An arginine on a helix near the C-terminus of the target, a response regulator receiver protein from Hyphomicrobiales, sits where the heavy-chain and light-chain loops of an antibody Fv meet. Every structure and outcome described here is computed, and nothing comes from a binding measurement.

Target sequence: MIAQASHTFAIVDDDKRVLEGLRELLESVGYVAKTYRSPSAFLNSGELNTCDCVITDIKMEAMDGFELEQAVRGQEPGKPMILMTGRTDIEDRGYVGADDHRVFMRKPLNSQALLQAITRLLAFPR

Starting Fv: VH: EVQLVQSGAEVKKPGASVKVSCKASGYTFTDYFMHWVRQAPGQGLEWIGYILTYNGETTYRRKFQGRVTMTADTSTSTVYMELSSLRSEDTAVYYCARLKGRNLLTPYFQYWGQGTLVTVSS VL: DVQVTQSPSSLSASVGDRVTITCRSSQSTNAGFVFDFLSWYLHKPGKAPQLLIYEASKRASGVPDRFSGSGSGTDFTLTISSLQPEDFATYYCQQSDNDVWTFGQGTKVEIK

Numbering runs sequentially along each chain, which makes this arginine target Arg120. At the start it is surrounded by heavy-chain Leu104 and Leu105 and light-chain Phe37 and Ser96. On one side, CDR-H1 and CDR-H2 reach Phe124 in the target's tail. On the other, CDR-L1 covers the strand around target Val103 and the loop before it. Each trial modifies the parent sequence, meaning the best design up to that point.

## Trial 1: CDR-H2

Heavy-chain Leu52→Asp outperforms the parent sequence in silico and is kept. The leucine lies against target Phe124, whereas the aspartate meets Pro125. Heavy-chain Phe33 also gains Pro125, and heavy-chain Asn55 hydrogen-bonds to the backbone of target Arg126, while heavy-chain Tyr54 leaves Phe124. The aspartate forms no salt bridge, so the benefit probably comes from how the tail settles against a more polar loop.

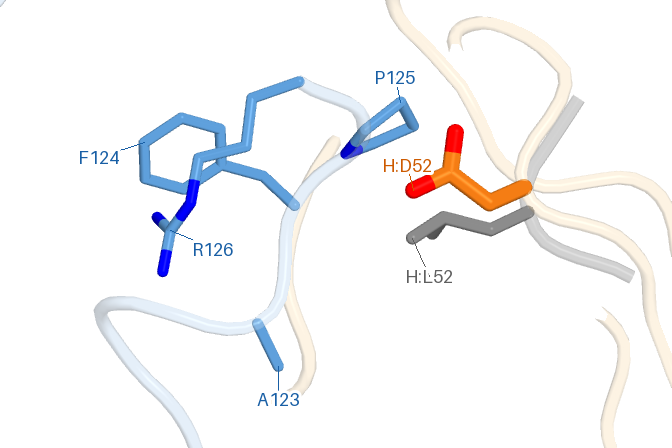
Heavy-chain Leu52→Asp beside target Phe124, Pro125 and Arg126, with the old side chain gray, the new one orange and target residues blue. Here and below, any dashes link polar atoms that lie close in one sampled model; the text goes by what most predictions agree on, which may be fewer bonds.

## Trial 2: CDR-H1, H3 and L3

Heavy-chain Met34→Leu/Gln110→Ala with light-chain Asp97→Tyr/Val100→Ile outperforms in silico, and all four substitutions carry forward. Light-chain Asp97 only grazes target Arg120; the tyrosine rests on target Gln116 and hydrogen-bonds to Arg120 through its backbone. Light-chain Ile100, one carbon larger than valine, now reaches Arg120, and light-chain Gly32 gains a backbone bond to target Arg106. Neither heavy-chain position makes steady contact. Fuller coverage of the helix is a plausible explanation, although no substitution is isolated.

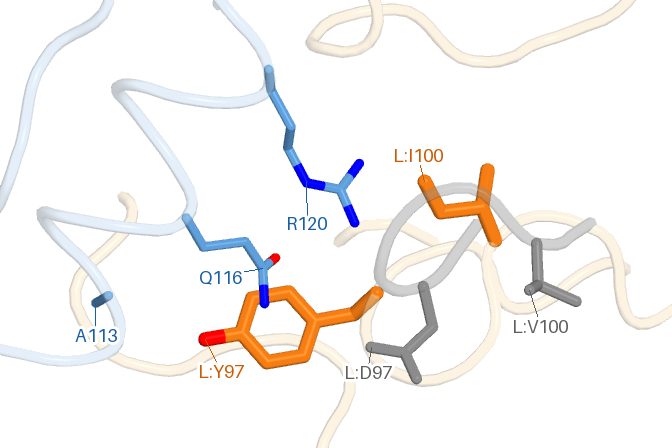
Light-chain Asp97→Tyr/Val100→Ile near target Gln116 and Arg120, with the old binder laid onto the new pose.

## Trial 3: CDR-H2 and H3

With heavy-chain Asp52→Leu/Leu104→Phe, the design underperforms in silico by a wide margin. Heavy-chain Leu104 fits against target Arg120 and Ala123 and bonds to the arginine through its backbone. Phenylalanine still touches Arg120 but loses the rest, perhaps because its ring displaces the loop. Heavy-chain position 52 returns from target Pro125 to Phe124, undoing the earlier improvement, so both substitutions may contribute.

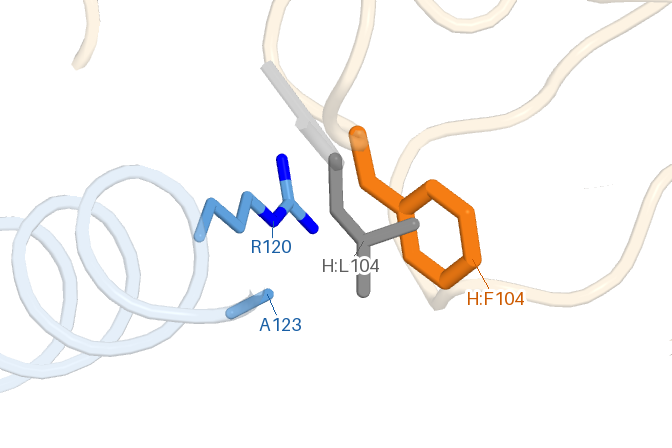
Heavy-chain Leu104→Phe with target Arg120 and Ala123.

## Trial 4: CDR-H1, H3, L1 and L3

Heavy-chain Phe33→Ala/Leu105→Phe plus light-chain Gly32→Trp/Tyr97→Gly severely underperforms in silico, and the complex cannot be modelled reliably. The substitutions strip aromatic rings from the target's tail and from its Gln116. They also add bulk where the leucine nestles among target Ala98, Val103, Arg120 and Leu121, and where the glycine bonds to target Arg106. Lost contact or crowding could be responsible.

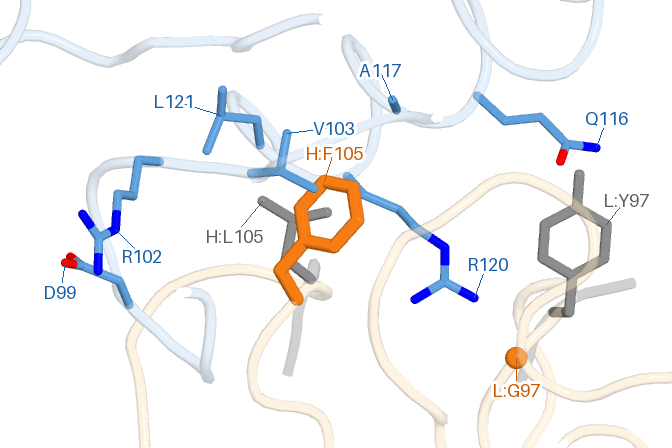
Heavy-chain Leu105→Phe and light-chain Tyr97→Gly around target Val103, Gln116, Arg120 and Leu121.

## Trial 5: CDR-L1

On its own, light-chain Phe37→Gln greatly underperforms the parent sequence in silico. The phenylalanine lies against target Arg120, and the glutamine hydrogen-bonds to it instead. Light-chain Val34 gains contacts on the target strand, but heavy-chain Leu104 loses a backbone bond to Arg120. The flat ring may position the arginine for its other partners in a way that a flexible amide cannot.

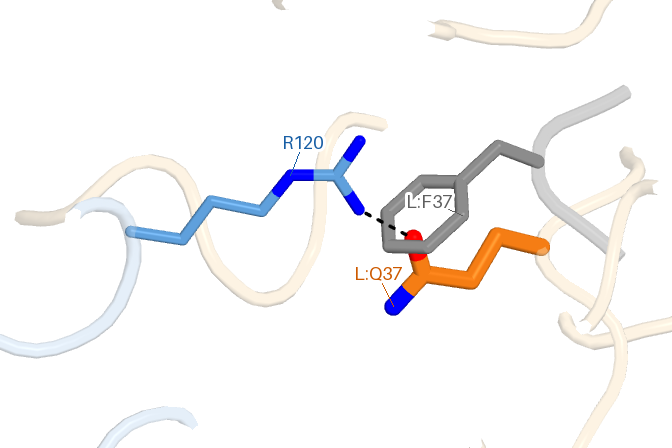
Light-chain Phe37→Gln next to target Arg120.

## Trial 6: CDR-H2 and L1

Heavy-chain Tyr54→Arg with light-chain Phe35→Met roughly matches the parent sequence in silico and is not adopted. The arginine covers target Pro125 and Arg126 as the tyrosine does. The methionine gives up the ring's contact with target Gly97 and only brushes Ala98 and Val103. Neither position appears to need an aromatic residue, though gains elsewhere, including a bond from heavy-chain Asp52 to the target Arg126 backbone, could mask a cost.

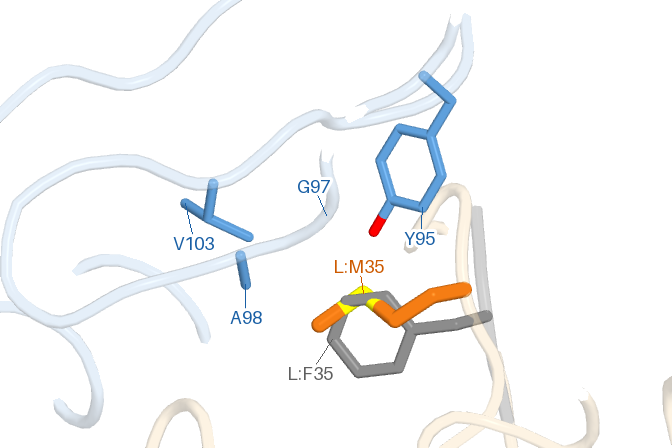
Light-chain Phe35→Met near target Gly97, Ala98 and Val103.

## Trial 7: CDR-L1

The light-chain pair Ala31→Leu/Phe35→Ile outperforms in silico and enters the parent sequence. Position 31 stays at the fringe, near target Ala113, while the isoleucine keeps target Gly97 and lets go of Ala98. The gains appear between them: light-chain Phe33 reaches target Gln116, and light-chain Val34 pairs its backbone with that of target Phe104. The two substitutions may together seat the loop better along the strand.

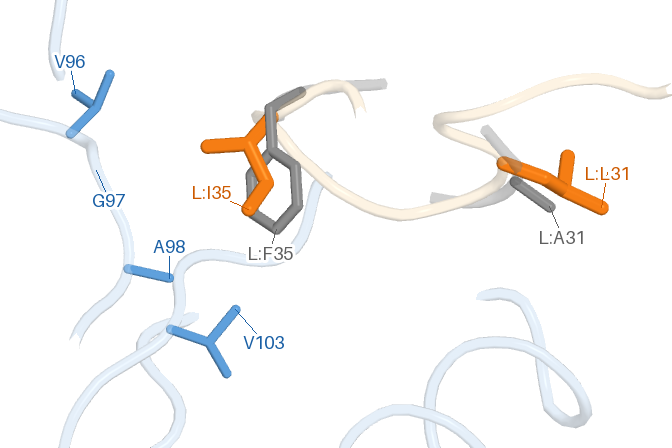
Light-chain Ala31→Leu/Phe35→Ile with target Val96, Gly97, Ala98 and Val103.

## Trial 8: CDR-H2 and L1

Combining heavy-chain Thr53→Val/Tyr54→Glu with light-chain Val34→Trp/Phe37→Glu gives a design that sharply underperforms in silico and has no dependable placement on the target. In the parent sequence, light-chain Val34 sits among target Ile90, Val96, Phe104 and Arg106, where tryptophan may not fit. The glutamates replace rings resting on the target's tail and Arg120, and their complementary charge does not rescue the combination.

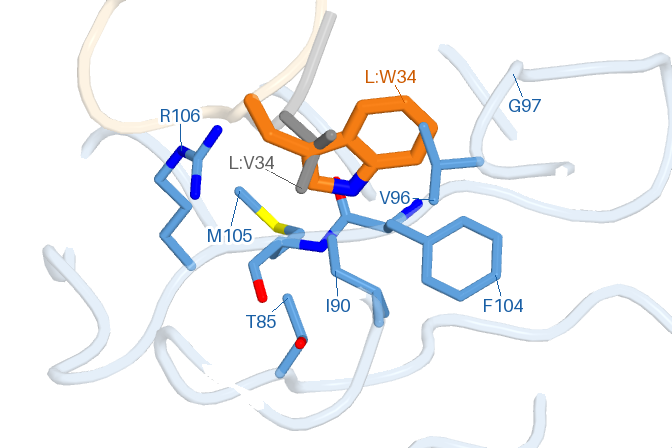
Light-chain Val34→Trp among target Ile90, Val96, Phe104 and Arg106, with the variant laid onto the earlier design's pose.

## Trial 9: CDR-H1 and L1

Heavy-chain Asp31→Ile/Phe33→Tyr with light-chain Ile35→Lys/Phe37→Asp underperforms heavily in silico. The predicted arrangement is too uncertain to read new contacts from. Charges replace the hydrophobic side chains on target Gly97 and Arg120, and the ring covering target Ala123 to Pro125 acquires a hydroxyl. Trial 5 makes the loss of light-chain Phe37 a likely contributor, without clearing the others.

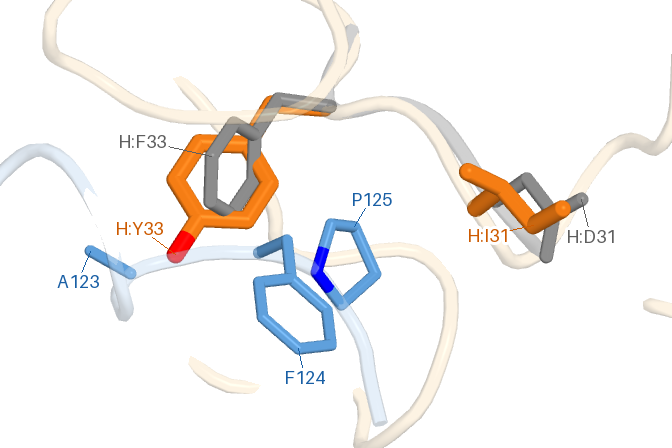
Heavy-chain Asp31→Ile/Phe33→Tyr by target Ala123, Phe124 and Pro125, overlaid on the earlier design's pose.

## Trial 10: CDR-H3

A single substitution, heavy-chain Asn103→Asp, drastically underperforms in silico and leaves no trustworthy model of the complex. The asparagine hydrogen-bonds to the backbones of target Asp100 and Leu121, bridging a loop and the helix. Aspartate has nearly the same shape, but its charged side chain cannot donate a hydrogen bond. It probably breaks the bridge and may also be repelled by Asp100.

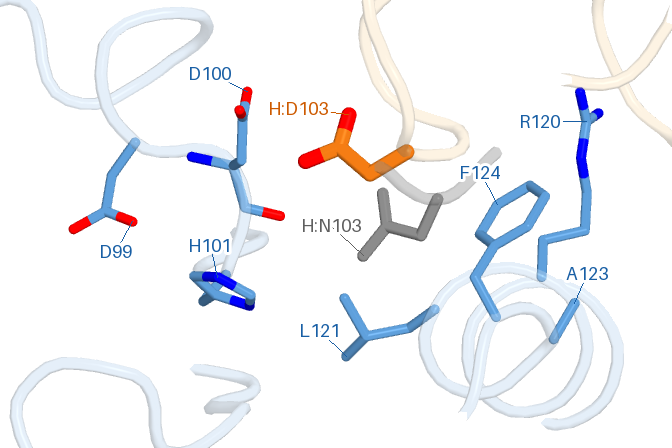
Heavy-chain Asn103→Asp with target Asp99, Asp100, Arg120 and Leu121.

## Trial 11: CDR-H3

Heavy-chain Thr106→Tyr underperforms the parent sequence in silico. The threonine merely skims target Ala98 to Asp100, whereas the tyrosine presses on Ala98 and Asp99 and bonds to the backbone of target Arg102. Meanwhile, light-chain Glu55 loses its bond to the Ala98 backbone, and heavy-chain Arg102 no longer lies against Asp100. The larger side chain seems to win its contacts at its neighbours' expense.

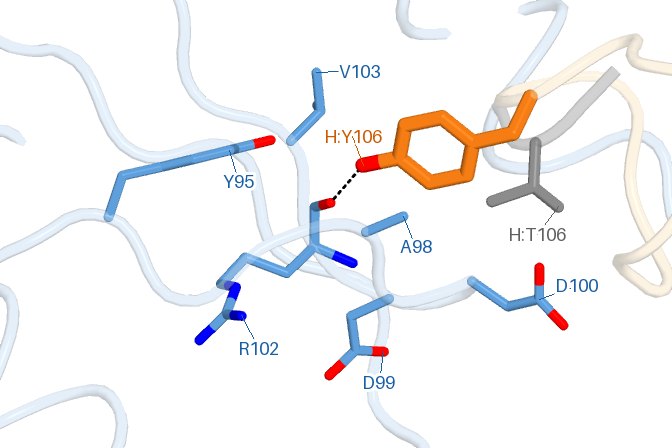
Heavy-chain Thr106→Tyr beside target Ala98, Asp99, Asp100 and Arg102.

## Trial 12: CDR-H1, L1 and L2

The variant carrying heavy-chain Phe33→Asn and light-chain Gly32→Pro/Phe33→Leu/Glu55→Arg greatly underperforms in silico, with no reliable docking position. It loses one ring from the target's tail and another from the patch formed by target Val103, Met105, Gln116 and Ala117. Proline restricts the backbone and lacks an amide hydrogen, which could disrupt the bond to target Arg106. Arginine is also a poor replacement for glutamate as an acceptor at the target Ala98 backbone. These effects cannot be separated.

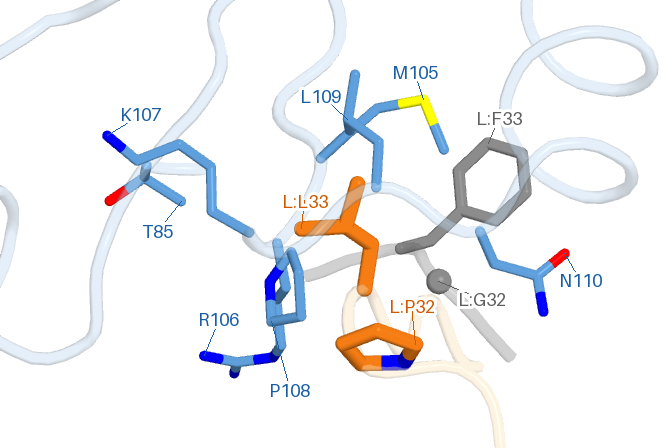
Light-chain Gly32→Pro/Phe33→Leu near target Met105 and Arg106, superposed on the earlier design's pose.

## Trial 13: CDR-H1, H3, L1 and L3

Together, heavy-chain Asp31→Glu/Gly101→Ala and light-chain Phe37→Leu/Asp99→Pro underperform in silico. Three of these positions have little or no target contact before or after. The clearest local change is at light-chain position 37, where leucine hardly reaches target Arg120. Light-chain Phe33 and Tyr97 also slip off target Gln116. This suggests, without proving, that hydrophobicity alone does not replace the ring.

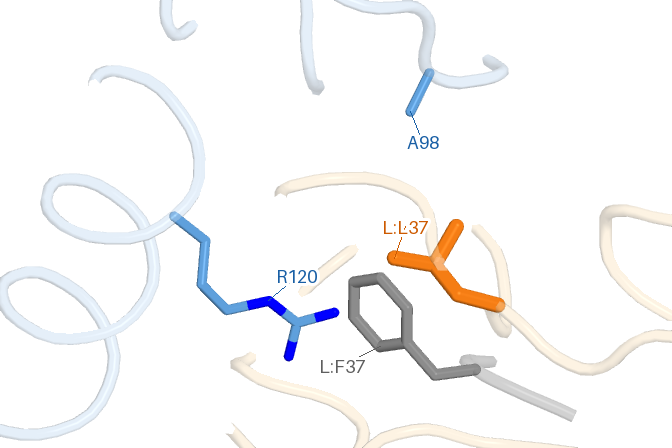
Light-chain Phe37→Leu with target Ala98 and Arg120.

## Trial 14: CDR-H1, H3, L1 and L3

Heavy-chain Phe33→Leu/Thr106→Asn plus light-chain Phe37→Pro/Tyr97→Ala underperforms in silico by a large margin. The proline has no steady hold on target Arg120, and the alanine loses both the bond to it and the contact with target Gln116. On the target's tail, the leucine retains only Phe124. The new asparagine bonds to target Asp100, and heavy-chain Asp52 forms a salt bridge with target Arg126, but these polar gains apparently cannot offset the losses.

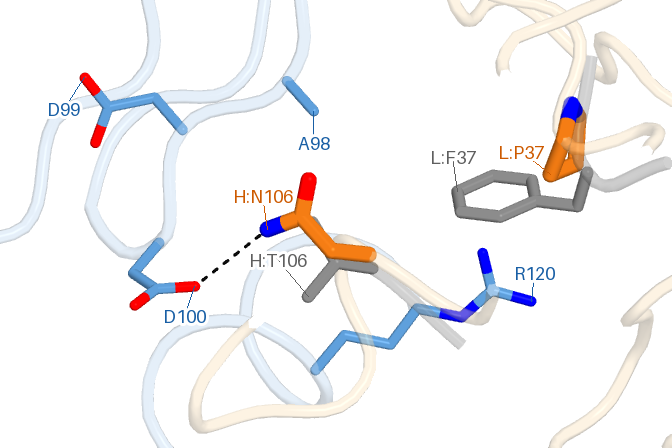
Heavy-chain Thr106→Asn and light-chain Phe37→Pro near target Ala98, Asp100 and Arg120.

## Trial 15: CDR-H3, L1, L2 and L3

With heavy-chain Arg102→Asn and light-chain Leu31→Val/Glu55→Leu/Ser96→Asp, the Fv severely underperforms in silico, and its position on the target is unresolved. Asparagine may be too short to span target Asp100 and Phe124 as the arginine does, and a leucine side chain cannot bond to the target Ala98 backbone. The serine binds target Arg120 through its backbone, so an acid there is no assured gain. Which change matters most is unknown.

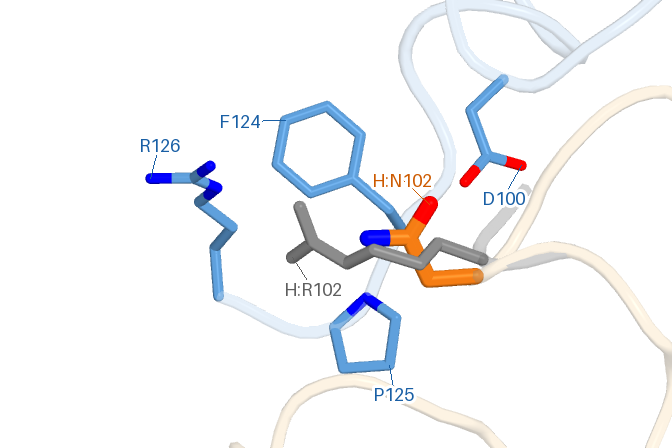
Heavy-chain Arg102→Asn with target Asp100 and Phe124, laid onto the earlier design's pose.

## Trial 16: CDR-H1, H2, L1 and L3

Heavy-chain Tyr32→Arg/Tyr54→Asn with light-chain Leu31→Asn/Tyr97→Trp sharply underperforms the parent sequence in silico. Heavy-chain Asn54 only grazes target Pro125, where the tyrosine covers both Pro125 and Arg126, and other tail contacts fall away. The tryptophan lies on target Gln116 and Arg120 but lacks the backbone bond to the latter. The other two positions remain peripheral. A looser fit at both tail and helix is the likely cause.

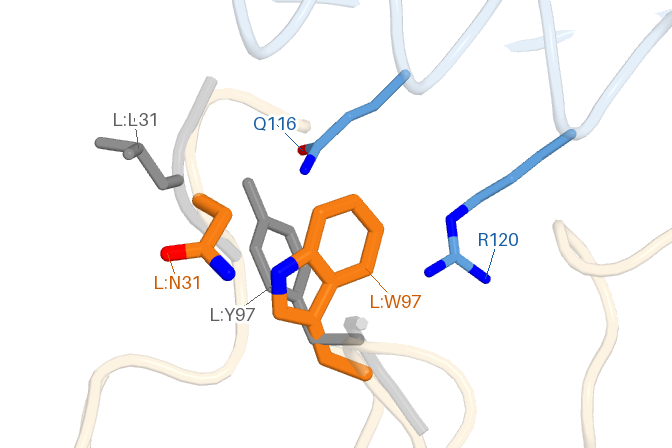
Light-chain Leu31→Asn/Tyr97→Trp with target Gln116 and Arg120.

## Final design

The best design comes from trial 7 and far outperforms the starting Fv in silico, with a confidently predicted interface. It carries heavy-chain Met34→Leu/Leu52→Asp/Gln110→Ala and light-chain Ala31→Leu/Phe35→Ile/Asp97→Tyr/Val100→Ile.

Final Fv: VH: EVQLVQSGAEVKKPGASVKVSCKASGYTFTDYFLHWVRQAPGQGLEWIGYIDTYNGETTYRRKFQGRVTMTADTSTSTVYMELSSLRSEDTAVYYCARLKGRNLLTPYFAYWGQGTLVTVSS VL: DVQVTQSPSSLSASVGDRVTITCRSSQSTNLGFVIDFLSWYLHKPGKAPQLLIYEASKRASGVPDRFSGSGSGTDFTLTISSLQPEDFATYYCQQSYNDIWTFGQGTKVEIK

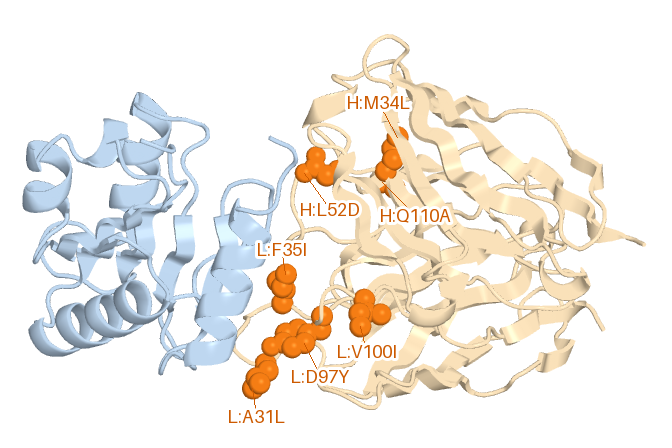
The whole final complex, with the target pale blue, the binder pale orange and side chains that differ from the start as orange spheres.

## What this target wants

The predictions favor enclosing target Arg120 with nonpolar surfaces and backbone hydrogen bonds. Light-chain Phe37 supplies a flat ring, and every design lacking it fares worse. Heavy-chain Leu104 and Leu105 and light-chain Ser96 and Tyr97 complete the enclosure. Beside them, heavy-chain position 103 favors a neutral hydrogen-bond donor, asparagine, linking the backbones of target Asp100 and Leu121.

At the target's tail, the favored arrangement is phenylalanine at heavy-chain position 33, aspartate rather than leucine at 52, and a large side chain such as tyrosine or arginine at 54. Along the target strand, it is backbone pairing by light-chain Gly32 and Val34, with the ring of Phe33 between them; light-chain position 35 accepts several hydrophobic residues. Most of these preferences come from grouped substitutions and are less certain than those tested singly.

The predictions argue against an acid at heavy-chain position 103, a bulky ring at heavy-chain position 106 and, more tentatively, enlarging the buried leucines of CDR-H3 or light-chain Val34. An added hydrogen bond or salt bridge is not expected to help if it costs the close fit around target Arg120.